Q: How does a minibinder cover a site where greasy side chains, charges and exposed backbone lie side by side? The target is a protein kinase domain-containing protein from Staphylococcus pseudintermedius.

Target sequence: MNINKSCEIVHRILEGVQYLHKNHIIHNDLNPSNIIYSKDNKIKIIDLGIATYINSNETRLGAEQFSSPEQLLKKESTIKTDIWGVGCILYYLIEGHRPFKGNKEQLEIKPVIKTKVPIQLKHLIISMLERDSVKRPSIKESIEILEKIKLIL

Starting binder: SDAPLVAAAVALASSGRYRVAIYLDNGTAVIVISVRRDNGTAEVRASRNDDGEVELEIVLEDDDGEDDEEDRREQRRQLEEAARELRELLR

A: The starting binder lays its first helix across the target's Tyr19, Asn23 and Ile25, while its first strand hydrogen-bonds to the backbone of target Ile45, Asp47 and Leu48. All structures and outcomes here are computed, with no experiment behind them.

Q: Round one mutates the binder's Tyr23 to Phe, Leu24 to Ala and Gln78 to Asp. What happens?

A: It underperforms the starting design in silico. On the first strand, Phe23 keeps target Lys44 and adds Lys42. Ala24 gains a backbone hydrogen bond with target Ile43 but gives up leucine's contact with Glu15 and Tyr19, perhaps leaving that surface underfilled. Position 78 has no lasting target contact.

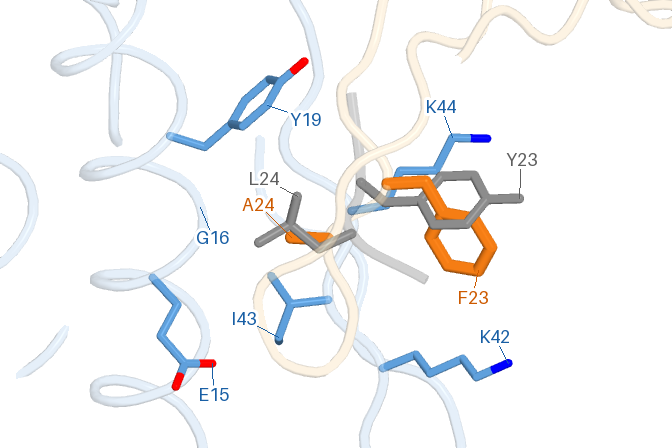
Leu24 to Ala and Tyr23 to Phe near target Glu15, Tyr19 and Lys42 to Lys44, with old side chains gray, new ones orange and target residues blue. These views use one predicted model apiece and draw its polar contacts as dashes; the text follows the consensus of the predictions, so the two can differ.

Q: What about Tyr23 to Phe with Leu24 to Phe?

A: The pair outperforms the start in silico and becomes the incumbent. Phe24 bonds to target Ile43's backbone and rests against Gly16, Tyr19, Ile43 and Ile45. Round one also had Phe23 and that bond, so the added nonpolar contact probably matters, though position 78 differs too.

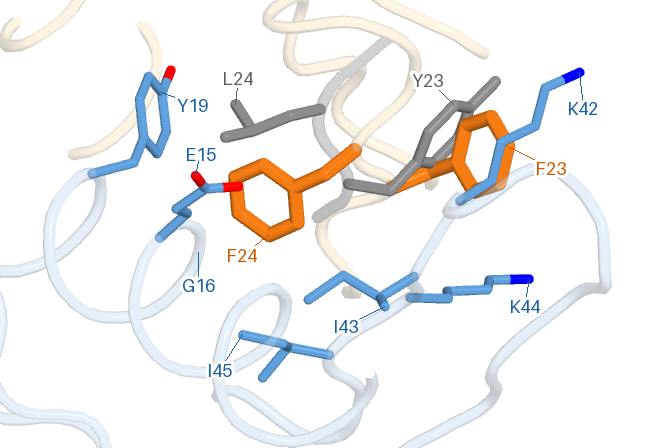
Leu24 to Phe and Tyr23 to Phe beside target Gly16, Tyr19, Lys42 and Ile43.

Q: And Val6 to Ser with Asp25 to Ser?

A: In silico this underperforms badly, with no reliable placement on the target. Val6, on the first helix, had nestled against target Tyr19, Asn23 and Ile25, and Asp25 had formed a salt bridge with Lys42. Small, neutral serine seems a poor substitute in either role.

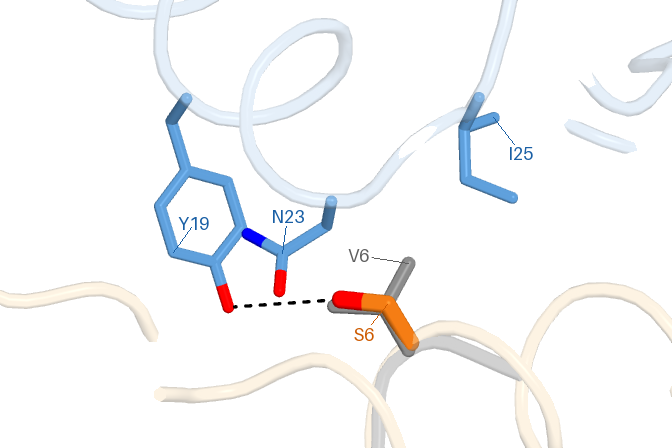
Val6 to Ser among target Tyr19, Asn23 and Ile25.

Q: How do Ala3 to Gln and Phe24 to Val fare?

A: They underperform the incumbent in silico. Gln3, on the first helix, keeps the backbone hydrogen bond to target Asn23 and adds His24. Val24 still meets target Gly16 and Tyr19 but loses Ile43 and Ile45, backbone bond included, which suggests too short a reach.

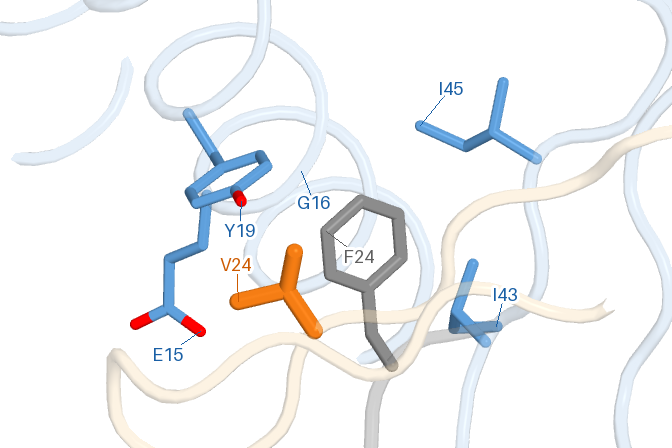
Phe24 to Val with target Gly16, Tyr19, Ile43 and Ile45.

Q: Next come Ala3 to Val, Ile22 to Pro and Ala29 to Pro.

A: The trio underperforms heavily in silico, and its position on the target is uncertain. Ala3 had bonded to target Asn23, and Ala29, on the second strand, had touched Tyr19. Ile22 had lain against target Tyr19, Leu20 and Leu48 while pairing with Ile45's backbone. Proline lacks an amide hydrogen, so it could disrupt that pairing.

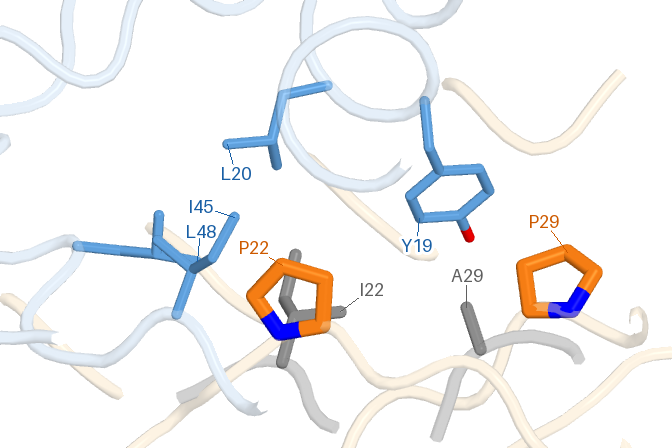
Ile22 to Pro and Ala29 to Pro near target Tyr19, Leu20, Ile45 and Leu48.

Q: What follows from Phe24 to Leu and Ala29 to Glu?

A: It underperforms by a wide margin in silico, and no dependable complex emerges. Both original residues had touched target Tyr19. Leucine at 24 was compatible with docking in the starting design, so suspicion falls more on the glutamate, which may crowd a charge against that ring.

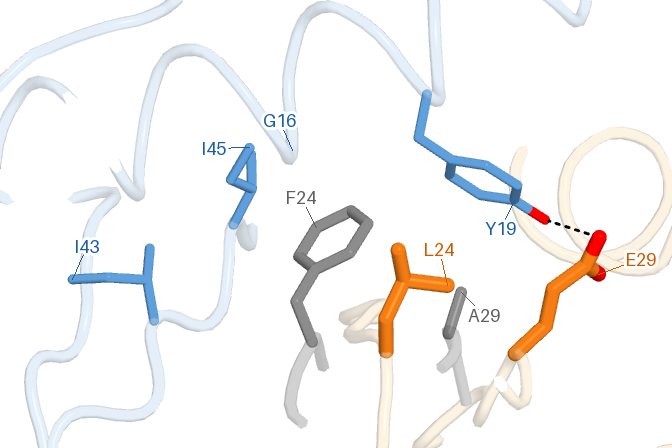
Phe24 to Leu and Ala29 to Glu around target Gly16, Tyr19, Ile43 and Ile45.

Q: Suppose the mutations are Ala3 to Val and Ile22 to Pro.

A: This too underperforms severely in silico, without a trustworthy docking arrangement. Round five's collapse therefore does not require Pro29. Losing Ile22's nonpolar contacts and its backbone pairing with target Ile45 is the likelier cause, although Val3 is present both times.

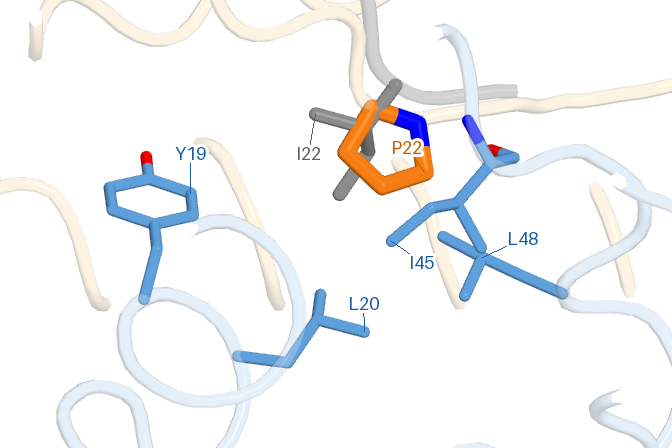
Ile22 to Pro beside target Tyr19, Leu20, Ile45 and Leu48.

Q: What of Val6 to Tyr and Asp25 to Leu?

A: In silico, the variant greatly underperforms and cannot be placed with confidence. Tyrosine may be too bulky for valine's niche among target Tyr19, Asn23 and Ile25, and leucine cannot form a salt bridge with Lys42. As in round three, these positions change together, so their effects are inseparable.

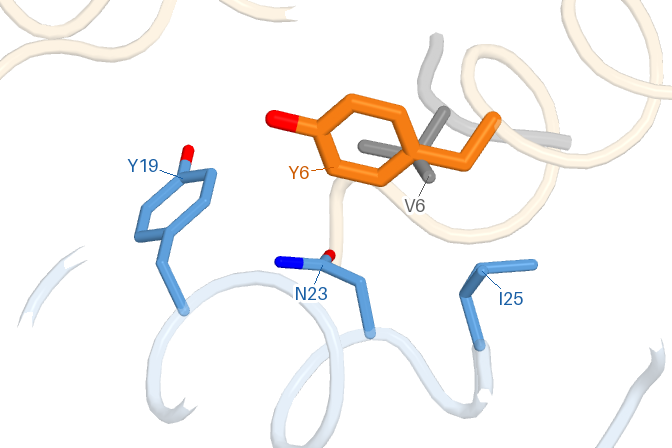
Val6 to Tyr with target Tyr19, Asn23 and Ile25.

Q: How about Ser14 to Lys and Ala29 to Pro?

A: This design outperforms the incumbent in silico and replaces it. Ser14, on the first helix, only grazed target Gly49, whereas Lys14 hydrogen-bonds to Ala51's backbone, despite the like charge of Arg60 nearby. Pro29 stays against target Tyr19, and binder Asp25 loses its salt bridge. The new hydrogen bond may help, as may proline's rigidity.

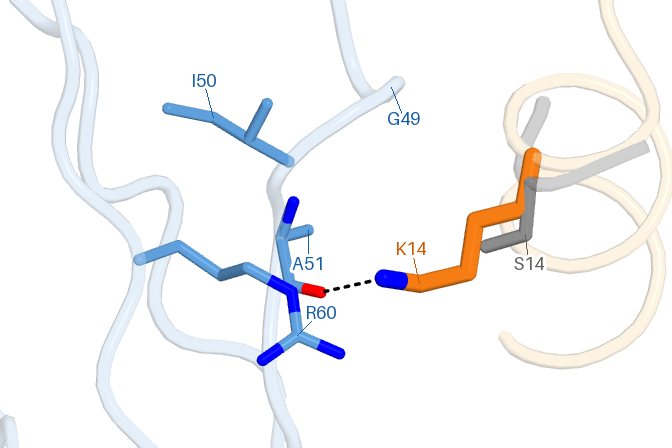
Ser14 to Lys near target Gly49, Ala51 and Arg60.

Q: Then Lys14 to Phe with Asp25 to His?

A: That combination underperforms sharply in silico. Phe14 lies against target Gly49, Ala51 and Arg60 but cannot make lysine's hydrogen bond. His25 touches target Lys42, as aspartate did, without offering a negative charge. Nonpolar contact at 14 apparently fails to offset the polar chemistry lost.

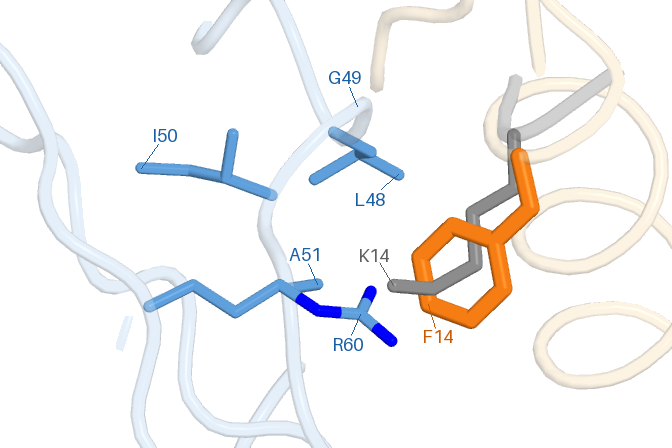
Lys14 to Phe beside target Gly49, Ala51 and Arg60.

Q: Consider Ala3 to Gly, Val20 to Gly and Phe24 to Trp.

A: Together they underperform drastically in silico. Both glycines keep their backbone bonds but may loosen the helix and strand. Trp24 hydrogen-bonds to target Glu15 and retains Gly16, Tyr19 and the Ile43 backbone bond, yet no longer nestles against Ile43 and Ile45. Its larger ring may fit less well.

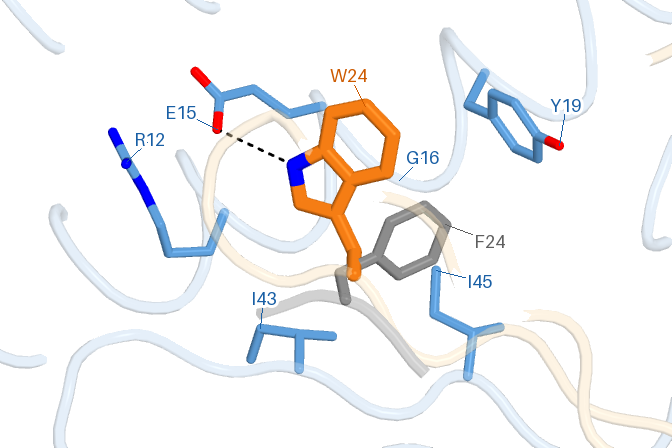
Phe24 to Trp among target Glu15, Gly16, Tyr19, Ile43 and Ile45.

Q: What do Phe23 to Tyr and Phe24 to Gln bring?

A: A design that strongly underperforms in silico. Tyr23 gains a hydrogen bond to target Lys42 but loses Ile43. Gln24 keeps its backbone bond while trading the nonpolar contacts with target Gly16, Tyr19, Ile43 and Ile45 for Glu15. A polar amide probably suits that greasy patch poorly.

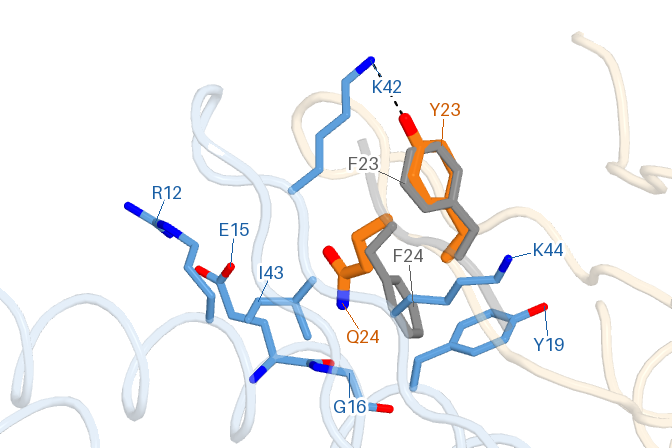
Phe24 to Gln and Phe23 to Tyr near target Glu15, Tyr19, Lys42 and Ile43.

Q: And Ala21 to Gly, Phe24 to Met and Asp63 to Pro?

A: This set outperforms in silico, giving a new incumbent. Met24 keeps target Gly16 and Ile43, backbone bond included, but releases Tyr19 and Ile45. Gly21 sheds alanine's contact with target Lys44 and only skims Ile46. Meanwhile binder Arg19 reaches Ile46, and Ile22 gains Gly16 and Ile45 while losing Leu48. Pro63 sits in a loop without steady target contact. Smaller or more flexible side chains may let the strand settle differently, but no single mutation can be credited.

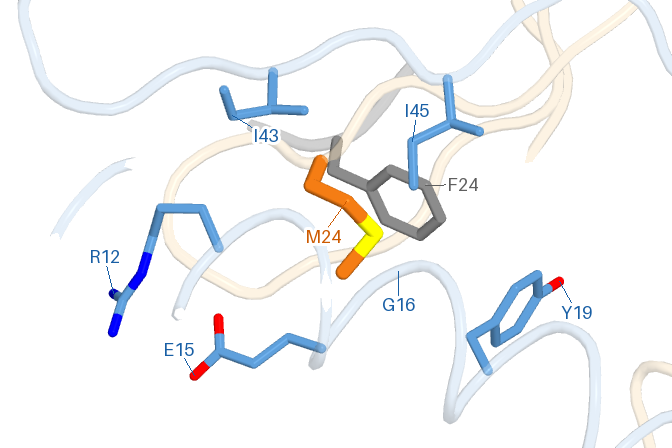
Phe24 to Met with target Gly16, Tyr19, Ile43 and Ile45.

Q: How does Ala3 to Val do alongside Glu43 to Tyr?

A: It underperforms in silico. Val3 keeps the backbone bond and adds contact with target Asn23 and His24. On the binder's third strand, Tyr43 only brushes target Lys44, where glutamate made a salt bridge, a plausible cost. The complex survives with Val3, which further implicates Pro22 in the earlier collapses.

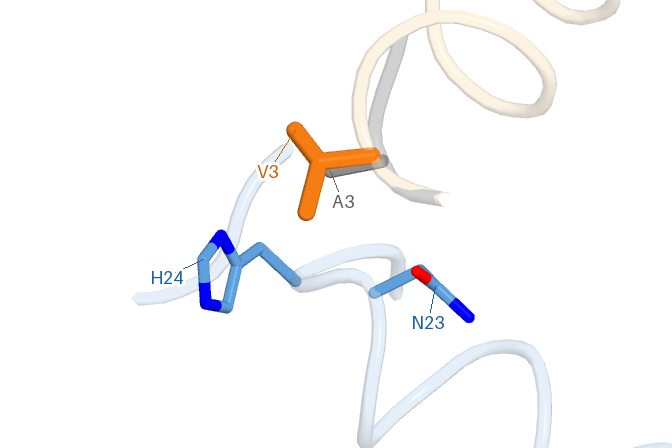
Ala3 to Val beside target Asn23 and His24.

Q: What happens with Met24 to Phe, Arg36 to Pro and Asp71 to Glu?

A: The incumbent stays, because this variant underperforms in silico. Phe24 regains target Tyr19 but holds Ile43 only through the backbone, and binder Ile22 loses Gly16 and Ile45. Positions 36 and 71 have no persistent target contact, though they could affect the fold. Phenylalanine featured in an earlier gain, so its value may depend on its neighbors.

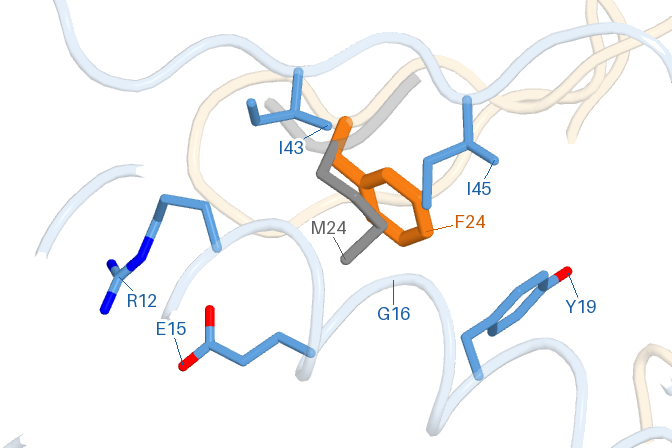
Met24 to Phe among target Gly16, Tyr19, Ile43 and Ile45.

Q: Which design is best overall?

A: Round thirteen's, which far outperforms the start in silico and has a confidently predicted interface. It carries Ser14 to Lys, Ala21 to Gly, Tyr23 to Phe, Leu24 to Met, Ala29 to Pro and Asp63 to Pro.

Its sequence: SDAPLVAAAVALAKSGRYRVGIFMDNGTPVIVISVRRDNGTAEVRASRNDDGEVELEIVLEDPDGEDDEEDRREQRRQLEEAARELRELLR

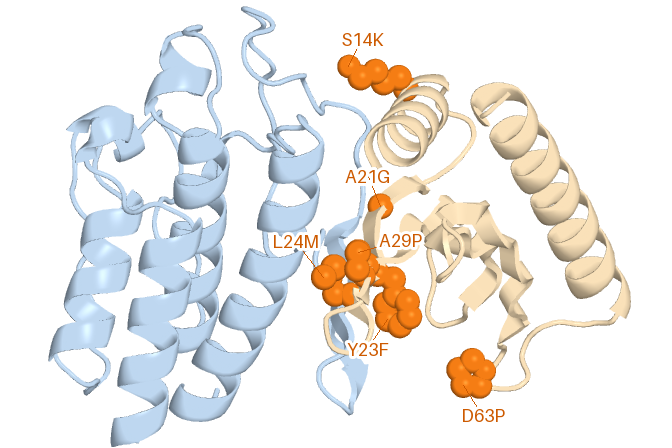
The whole final complex, with the target pale blue, the binder pale orange and side chains that differ from the start as orange spheres.

Q: What does this target want from a binder?

A: The predictions favor a strand whose positions 20, 22 and 24 pair with the backbone of target Leu48, Asp47, Ile45 and Ile43. Its side chains are best nonpolar: isoleucine at 22, phenylalanine at 23, and methionine or, depending on context, phenylalanine at 24. Around target Tyr19, they favor compact residues such as binder Val6 and Pro29. The preferred polar partners are binder Lys14 for target Ala51's backbone, Asp25 for Lys42 and Glu43 for Lys44.

They disfavor designs with proline at 22, serine or tyrosine at 6, glutamate at 29, a very short, polar or oversized residue at 24, or those polar partners removed. Because the mutations came in groups, each preference remains an inference.